# Reading an Interface: A Minibinder on General Stress Protein 69

The target is General stress protein 69 from Vibrionaceae; the sequence shown may be one domain of it. The site is built mostly from loops. Leu12 to Val16 form one stretch, Ile47 to Asn51 a second, Pro71 to Lys77 a third, and His102 and Asp103 sit close by, with Tyr135 and the helical residues Pro279 and Ser280 at the edges. It offers exposed backbone, aromatic rings and a few charges.

The binder is a minibinder of 70 residues. Its first helix, third helix, fourth helix and the loop before the fourth all face the target. Every structure and every outcome here comes from computation; nothing was measured at the bench.

Target sequence: MKLSLGTVQFGLDYGVTNSGGQVERSVVEEMLDLAPNLGINSLDTAIAYGNSESVLGQFDLKAFKVTSKIPSLAGAKSSINQMTKQSLERLNIDHLYGMMLHDENDAFASNWRNLLELKSLKEEGLVSKIGVSFYDSQSALSVIEAGLVDLIQIPANLFDSRFEIAGVLDAAEKNGVEIHVRSLFLQGLLLAKPQDRPEKFCHFSDFSKYDDFCAKSRFSRLELALSYLIEKSQIECGVVGCTNVEQLEQIASAYNNMTKLDELDFPNFTSSNEDLLNPSKW

Starting design: MDFEEVVDIMAKRFGLENPEEVYEEMKEAYEKYGATEKLYKEFIKIFHKRGLLNESAIEIIYNFWEELNQ

Predicted structure:
């Protein structure tokens, strides 16, 4: 199953459509117990997600590939190596599947300094894969071509094909770079019915074609949003966030209900509206 | 970066309606909690209750909180 469980909601109040606050630790335990049985064996976390790493570290993570992220190095007091060892200690594990730069600008330090420091974590046996989380497709192309990363995280969904259009999926595949996608549900906007969508999003005409299609479709909004991930063979996993076991079961069920189709004949929902696609503009 | 700079960045990027109110709330939280993990969570709450929290906002807030620890 090409799903990774996002964990920001375990450490912070997060999500445009999330009104429930930070997930209670007993609920985190239930979700972590259930996820492997559903075929979800990947966790996406970060140092900047409040106490998420420490919450995870209270539980047995042996069933999971764990990926974390190094926050911006501008003004940082600790080295990448020190921060990684601190993450391993908070998570109570000996090894990360992945460690990424959370701030893409740090990838461009003189002579690839920060990427080379990440790479040394692999040599030390602390991390299997190193990478960068991106907001800009041209930055992603440059870093892939440098040949120093094993994985990237990019935003992608039914509305957001910017990285695909720029050729990032093809470049990553050609260079053996693993792709994780974030924002698969556009922070829940792709799952919400029109009447449940926050008012500041009601003026985007981009939803009209999507809402009309959803009204006539035999597929749920969740199934349609997941079809983007299932359709793209270059993508290793999509990071999904949920706040309880019922939502986790619904996501896994929707993923399994989507048949492997030789031809997906859904309308093109791609948006060109940066004000909608880029959460930093909301 | 200082409190005014962070608020200006967030206002420019996210259309913050009451930047002076946010500035005062962040300063009050700092006076109460100092440069602690609780302060970081309070900064997050200030932006989350206004519907302004996303990955980019988390990065900006985290970087500012880290600078306060210097």
């Amino acid at each position: 199953m090409k799903l990774s469980l996002g964990t920001v909601q375990f450490g912070l109040d997060y999500g445009v459509t999330n009104s429930g606050g930070q997930v209670e630790r007993s609920v985190v335990e239930e979700m972590l117990d259930l996820a492997p049985n559903l075929g979800i064996n990947s966790l996406d976390t970060a140092i900047a997600y409040g106490n998420s790493e420490s919450v995870l570290g209270q539980f047995d993570l042996k069933a999971f590939k764990v990926t974390s992220k190094i926050p911006s190095l501008a003004g940082a007091k600790s080295s990448i190596n020190q921060m990684t060892k601190q993450s391993l200690e908070r998570l109570n594990i000996d090894h990360l599947y992945g460690m990424m730069l959370h701030d893409e600008n740090d990838a461009f330090a003189s002579n690839w300094r920060n990427l080379l420091e990440l790479k040394s974590l692999k040599e030390e046996g602390l991390v299997s894969k190193i990478g960068v989380s991106f907001y800009d497709s041209q930055s992603a192309l440059s870093v892939i071509e440098a040949g120093l990363v094993d994985l990237i995280q990019i935003p992608a969904n039914l509305f957001d094909s910017r990285f695909e259009i720029a050729g990032v999926l093809d470049a990553a595949e050609k260079n053996g770079v693993e792709i994780h996608v974030r924002s698969l549900f556009l922070q829940g906007l792709l799952l919400a019915k029109p009447q449940d969508r926050p008012e500041k999003f009601c003026h985007f005409s981009d939803f009209s074609k999507y809402d009309d299609f959803c009204a006539k479709s035999r597929f749920s909004r969740l199934e349609l949003a997941l079809s983007y991930l299932i359709e793209k063979s270059q993508i290793e996993c999509g990071v999904v966030g949920c706040t309880n076991v019922e939502q986790l079961e619904q996501i896994a069920s929707a993923y399994n209900n989507m048949t492997k189709l030789d031809e997906l004949d859904f309308p093109n929902f791609t948006s060109s509206n940066e004000d909608l696609l880029n959460p930093s503009k909301w | 970066m200082d409190f005014e700079e962070v608020v200006d960045i967030m206002a420019k990027r996210f259309g913050l309606e009451n930047p002076e109110e946010v500035y005062e709330e962040m300063k009050e939280a700092y006076e109460k909690y100092g440069a602690t993990e609780k302060l970081y969570k309070e900064f997050i709450k200030i932006f989350h209750k206004r519907g302004l929290l996303n990955e980019s906002a988390i990065e900006i807030i985290y970087n500012f909180w880290e600078e306060l620890n210097q």

The starting design is our first template. Each variant is compared with the current template, and replaces it only if it is predicted to do better.

## 1. Glu59 to Ser

Problem: Glu59 lies on the binder's fourth helix, against the target's His102 and Tyr135 and close to Asp103. Weaker or stronger: the binder with Glu59 to Ser?

Solution: Stronger, by prediction, and by a large margin. Glu59 hydrogen-bonds to Tyr135, but its negative charge sits near that of Asp103. Ser59 instead rests on Pro71 and His102 and hydrogen-bonds to the backbone of Ser72. The pose also shifts: binder Arg13 gains a salt bridge with Asp103, while Phe14 loses Ser280 and Lys41 loses Asn51. Relief from the like charges probably helps, though the shift blurs the credit. This variant becomes the template.

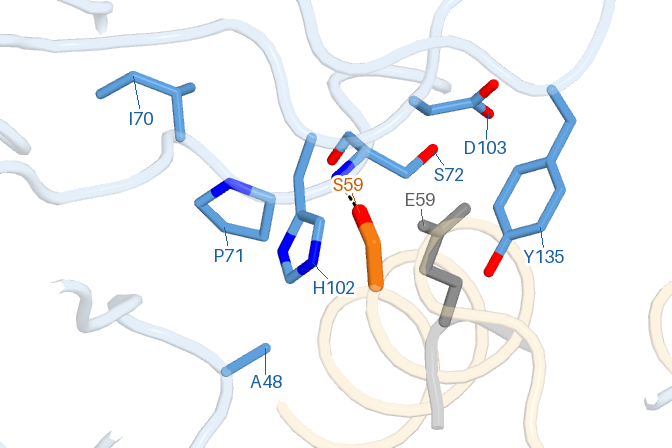
Close-up of Glu59 to Ser, with the old side chain gray, the new one orange and target residues Ala48, Ile70, Pro71, Ser72, His102, Asp103 and Tyr135 blue. These views use one predicted model apiece and draw its polar contacts as dashes; a bond that most other predictions lack is treated as absent in the text.

## 2. Tyr40 to Leu

Problem: Tyr40, on the third helix, lies over the target's Leu12 and Gly50 and hydrogen-bonds to the backbone of Ala48. May I ask you to tell me whether the Tyr40 to Leu variant binds the target less or more avidly than the template?

Solution: Less avidly, the model predicts. Leu40 keeps only a faint touch on Gly50; the contact with Leu12 and the hydrogen bond to Ala48 are gone. Leucine is greasy enough, but it has no hydroxyl and no ring, which likely accounts for the loss. The template stays as it was.

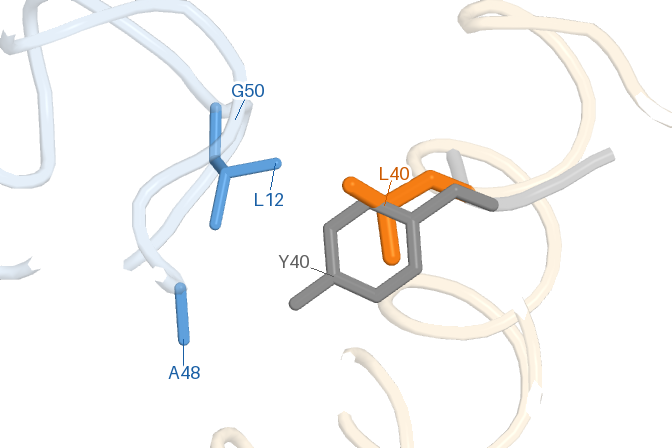
Close-up of Tyr40 to Leu, with target residues Leu12, Ala48 and Gly50.

## 3. Gln70 to Asp

Problem: Gln70 is the binder's last residue, resting against the target's Lys77. Does the Gln70 to Asp mutation make this a better binder?

Solution: No, it's predicted to be no different. Asp70 does form a salt bridge with Lys77, where Gln70 had only a neutral contact. Opposite charges must give up some of their hold on water to pair, so the net gain may be small, particularly at a chain end. The template is kept.

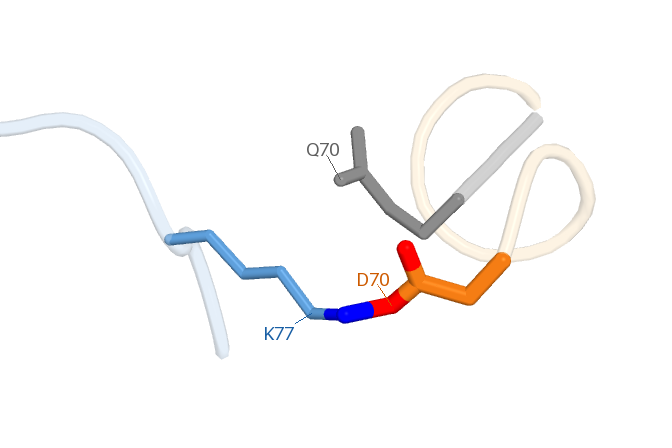
Close-up of Gln70 to Asp, with target residue Lys77.

## 4. Glu55 to Ser

Problem: Glu55 stands near the start of the fourth helix. Its side chain hydrogen-bonds to the target's Tyr49 and His102, and its backbone to His102 and Tyr135. Is Glu55 to Ser expected to increase the affinity of the binder for the target?

Solution: No; a large decrease is expected. Ser55 keeps a backbone hydrogen bond to His102 and some contact there, but everything with Tyr49 and Tyr135 disappears. A new contact between binder Leu52 and Ser280 doesn't make up for it. Serine is polar too, so the likely trouble is its size: it is too short to replace glutamate's hydrogen bonds. The template is unchanged.

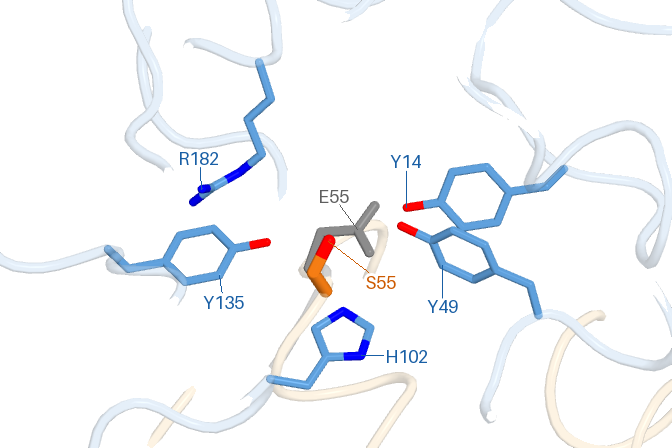
Close-up of Glu55 to Ser, with target residues Tyr14, Tyr49, His102, Tyr135 and Arg182.

## 5. Leu53 to Phe

Problem: Leu53 sits in the loop before the fourth helix, touching the target's Tyr14, Val16, Gln187 and Trp282, with a backbone hydrogen bond to Tyr14. How would Leu53 to Phe change the interaction with the target?

Solution: It would plainly strengthen it, according to the prediction. Phe53 keeps the backbone hydrogen bond and the contacts with Tyr14, Val16 and Gln187, adds Gly15 and gives up Trp282. Elsewhere, His48 loses a hydrogen bond to the backbone of Gly15. A larger, flat, nonpolar ring probably covers this patch better than leucine does. Phe53 is carried forward in the new template.

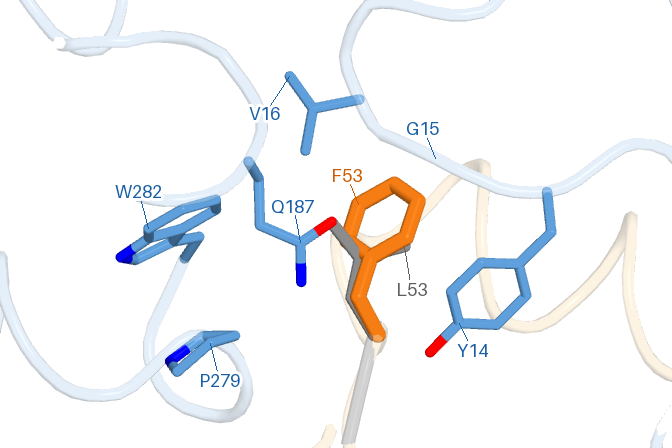
Close-up of Leu53 to Phe, with target residues Tyr14, Gly15, Val16, Gln187, Pro279 and Trp282.

## 6. Ile44 to Val

Problem: Ile44, on the third helix, leans on the target's Leu12, one nonpolar side chain against another. Weaker or stronger: the binder with Ile44 to Val?

Solution: Neither, as far as the prediction can tell. Val44 is one carbon shorter and has no steady contact with the target, yet the ranking hardly moves. The inference is that the touch on Leu12 contributes little. The template remains.

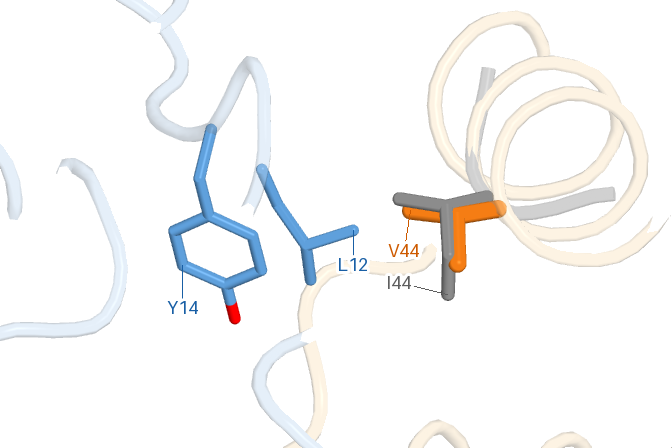
Close-up of Ile44 to Val, with target residues Leu12 and Tyr14.

## 7. His48 to Phe

Problem: His48, at the far end of the third helix, lies against the target's Tyr14. May I ask you whether the His48 to Phe variant binds less or more avidly than the template?

Solution: About equally avidly, by prediction. Phe48 still lies against Tyr14, one aromatic ring in place of another. Around it, though, Phe53 loses both its backbone hydrogen bond and its contact with Tyr14, and Ile58 lets go of Tyr14 too. Why those losses cost nothing overall, the contacts don't say. The template is not replaced.

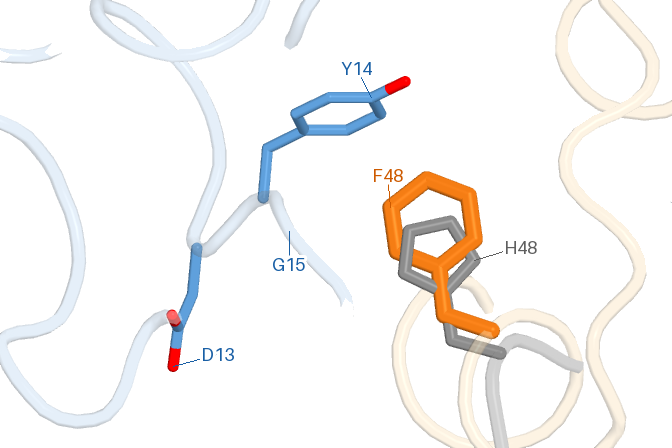
Close-up of His48 to Phe, with target residues Asp13, Tyr14 and Gly15.

## 8. Tyr62 to Val

Problem: Tyr62, on the fourth helix, covers the target's Ile47, Ala48 and Pro71. Does Tyr62 to Val make this a better binder?

Solution: No, a worse one is predicted. Val62 still reaches Ala48 and Pro71 but loses Ile47. Nearby, Asn63 gains a hydrogen bond to the backbone of Ser72, while Phe53 loses Tyr14 and Glu55 loses its contact with Tyr135. Valine is nonpolar but much smaller, so it probably leaves part of this surface uncovered. The template holds.

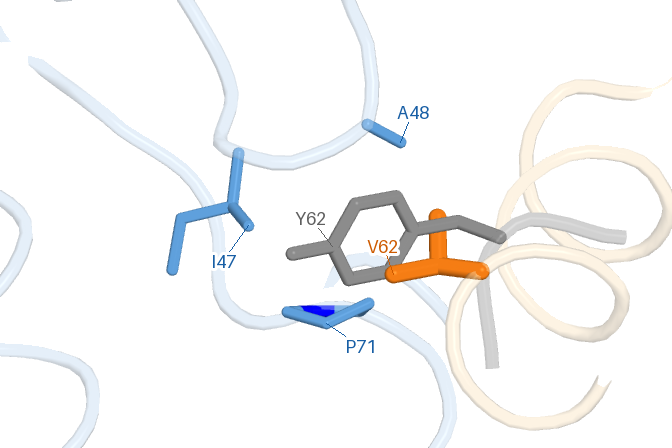
Close-up of Tyr62 to Val, with target residues Ile47, Ala48 and Pro71.

## 9. Phe53 to Tyr

Problem: Phe53, the loop residue over the target's Tyr14, Gly15, Val16 and Gln187, now meets a mutation that adds only a hydroxyl. Is Phe53 to Tyr expected to increase the affinity?

Solution: No; no real change is expected. Tyr53 keeps the backbone hydrogen bond to Tyr14 and the contacts with Tyr14, Gly15 and Val16, but not Gln187. The added hydroxyl finds no hydrogen bond on the target, which fits a flat result. Phe53 stays in the template.

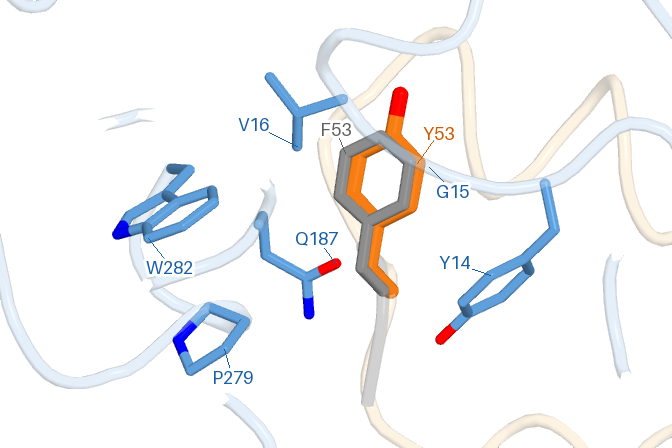
Close-up of Phe53 to Tyr, with target residues Tyr14, Gly15, Val16, Gln187, Pro279 and Trp282.

## 10. Phe14 to Gln

Problem: Phe14, on the first helix, makes only a glancing contact with the target's Ser280. How would Phe14 to Gln change the interaction with the target?

Solution: It would weaken it greatly, the prediction says. Yet Gln14 touches Ser280 just as lightly. Phe53 trades Tyr14 for Trp282, and Glu55 trades Tyr135 for His102, shifts that hardly explain so large a drop. Phenylalanine may matter more inside the binder than at the interface, but that is a guess. The template is retained.

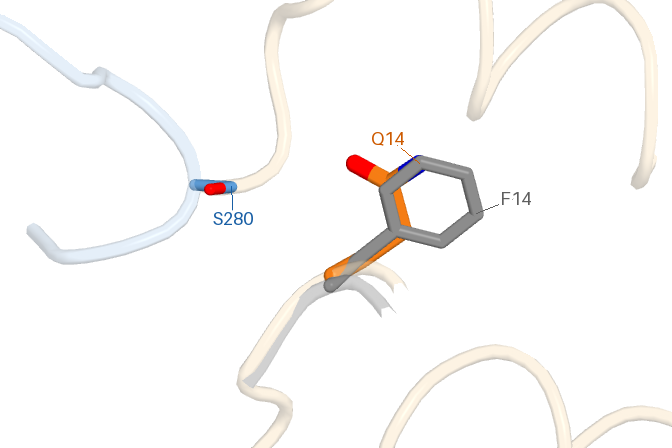
Close-up of Phe14 to Gln, with target residue Ser280.

## 11. Lys41 to Gln

Problem: Lys41, on the third helix, hydrogen-bonds to the target's Gln22. Weaker or stronger: the binder with Lys41 to Gln?

Solution: Neither, by prediction. Gln41 leaves Gln22, hydrogen-bonds to the backbone of Gly11 instead and rests on Leu12. One polar contact replaces another, which suggests that lysine's positive charge isn't essential here. The template carries on unaltered.

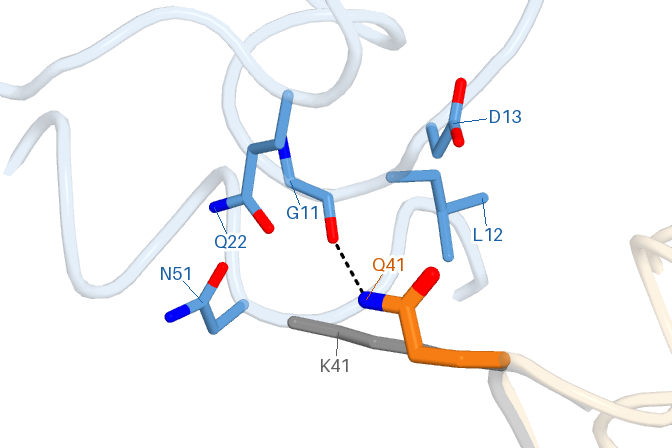
Close-up of Lys41 to Gln, with target residues Gly11, Leu12, Asp13, Gln22 and Asn51.

## 12. Ile60 to Gln

Problem: Ile60, on the fourth helix, lies against the target's Ser72. May I ask you whether the Ile60 to Gln variant binds less or more avidly than the template?

Solution: Less avidly, it is predicted. On paper Gln60 looks richer: it keeps Ser72 and adds hydrogen bonds to both Ser72 and Asp103. So the contacts don't explain the loss. Perhaps the nonpolar surface of isoleucine is worth more here than the new polar bonds. The template stands.

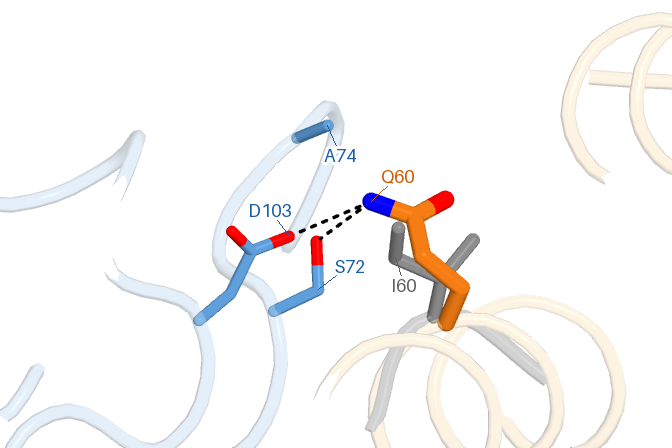
Close-up of Ile60 to Gln, with target residues Ser72, Ala74 and Asp103.

## 13. Glu67 to Asn

Problem: Glu67, toward the end of the fourth helix, only grazes the target's Ala74 and Gly75. Does Glu67 to Asn make this a better binder?

Solution: Yes, the prediction says it does, and plainly. Asn67 hydrogen-bonds to the backbone of Gly75, and nearby Asn63 gains a hydrogen bond to the backbone of Ser72. A neutral amide probably suits this exposed backbone better than a carboxylate that forms no bond there. Asn67 enters the new template.

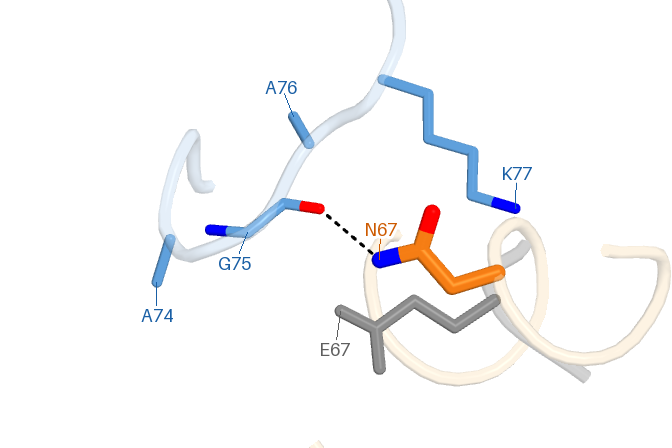
Close-up of Glu67 to Asn, with target residues Ala74, Gly75, Ala76 and Lys77.

## 14. Asn54 to Ser

Problem: Asn54, in the loop before the fourth helix, hydrogen-bonds to the target's Ser280 and rests on Tyr135. Is Asn54 to Ser expected to increase the affinity?

Solution: No; a decrease is expected. Ser54 has only slight contact with Tyr135 and Ser280, and the hydrogen bond is lost. Phe14 picks up Ser280 and Ser56 picks up Tyr135, evidently without full compensation. Serine is polar but shorter than asparagine, which likely explains the lost reach. The template doesn't change.

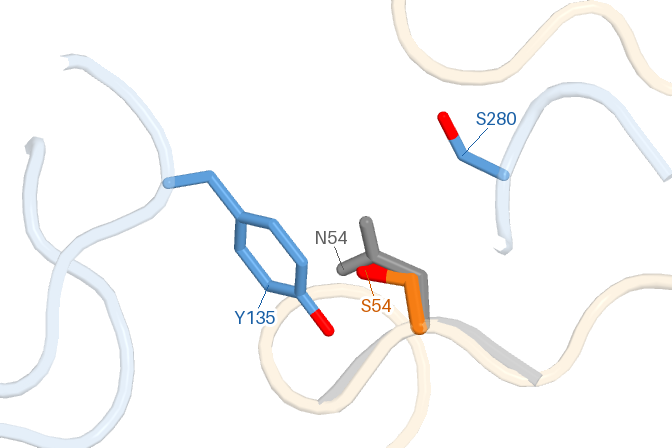
Close-up of Asn54 to Ser, with target residues Tyr135 and Ser280.

## 15. Glu55 to Ala

Problem: Return to Glu55, whose side chain hydrogen-bonds to the target's Tyr49 and His102. This mutation leaves only a methyl group. How would Glu55 to Ala change the interaction with the target?

Solution: It would weaken it greatly, by prediction. Ala55 keeps the backbone hydrogen bond to Tyr135, but both side-chain hydrogen bonds vanish, along with the contacts on Tyr49 and Tyr135. As with serine, the backbone alone can't stand in for the long, acidic side chain. The template keeps Glu55.

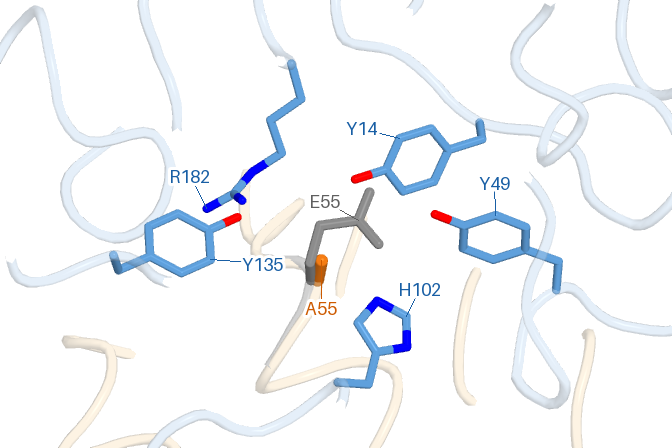
Close-up of Glu55 to Ala, with target residues Tyr14, Tyr49, His102, Tyr135 and Arg182.

## 16. Ser56 to Ala

Problem: Ser56, beside Glu55 on the fourth helix, sits against the target's Asp103. Weaker or stronger: the binder with Ser56 to Ala?

Solution: Neither, the model predicts. Ala56 sits against Asp103 just as Ser56 does. The serine hydroxyl makes no hydrogen bond to the target, so losing it probably costs little. The template keeps Ser56.

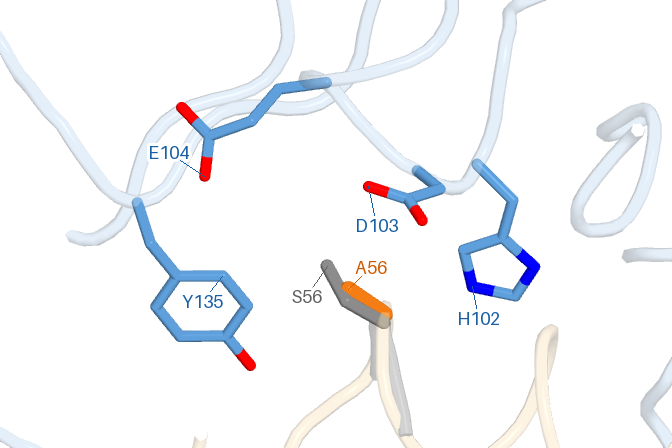
Close-up of Ser56 to Ala, with target residues His102, Asp103, Glu104 and Tyr135.

## The best design

The best design is the template after Glu67 to Asn. It carries Ser59, Phe53 and Asn67, and is predicted to bind far more strongly than the starting design.

Final design: MDFEEVVDIMAKRFGLENPEEVYEEMKEAYEKYGATEKLYKEFIKIFHKRGLFNESAISIIYNFWENLNQ

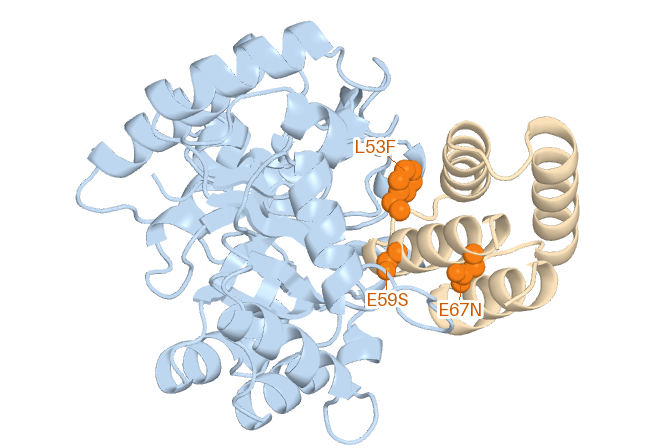
The whole final complex, target pale blue and binder pale orange, with the side chains that differ from the start as orange spheres.

## What this target wants from a binder

The predictions favor a long acidic side chain at binder position 55, facing Tyr49 and His102; serine and alanine both fall far short there. At 59, near Asp103, they favor small, neutral serine over glutamate, though the pose moved at the same time.

Over the loops, they favor bulk: tyrosine at 40 and 62, where leucine and valine fall short, and an aromatic ring at 53, where phenylalanine and tyrosine rank alike. Position 60 favors isoleucine over glutamine, despite glutamine's extra hydrogen bonds. Asparagine suits 54, near Ser280, and 67, beside the backbone of Gly75. Phenylalanine at 14 is worth keeping, for reasons the interface doesn't reveal.

Positions 41, 44, 48, 56 and 70 tolerate the single swaps tried, which leaves room for other needs. What the predictions advise avoiding is shortened side chains at 54 and 55, probably negative charge at 59 beside Asp103, and the assumption that one more hydrogen bond or salt bridge must bring a better predicted result.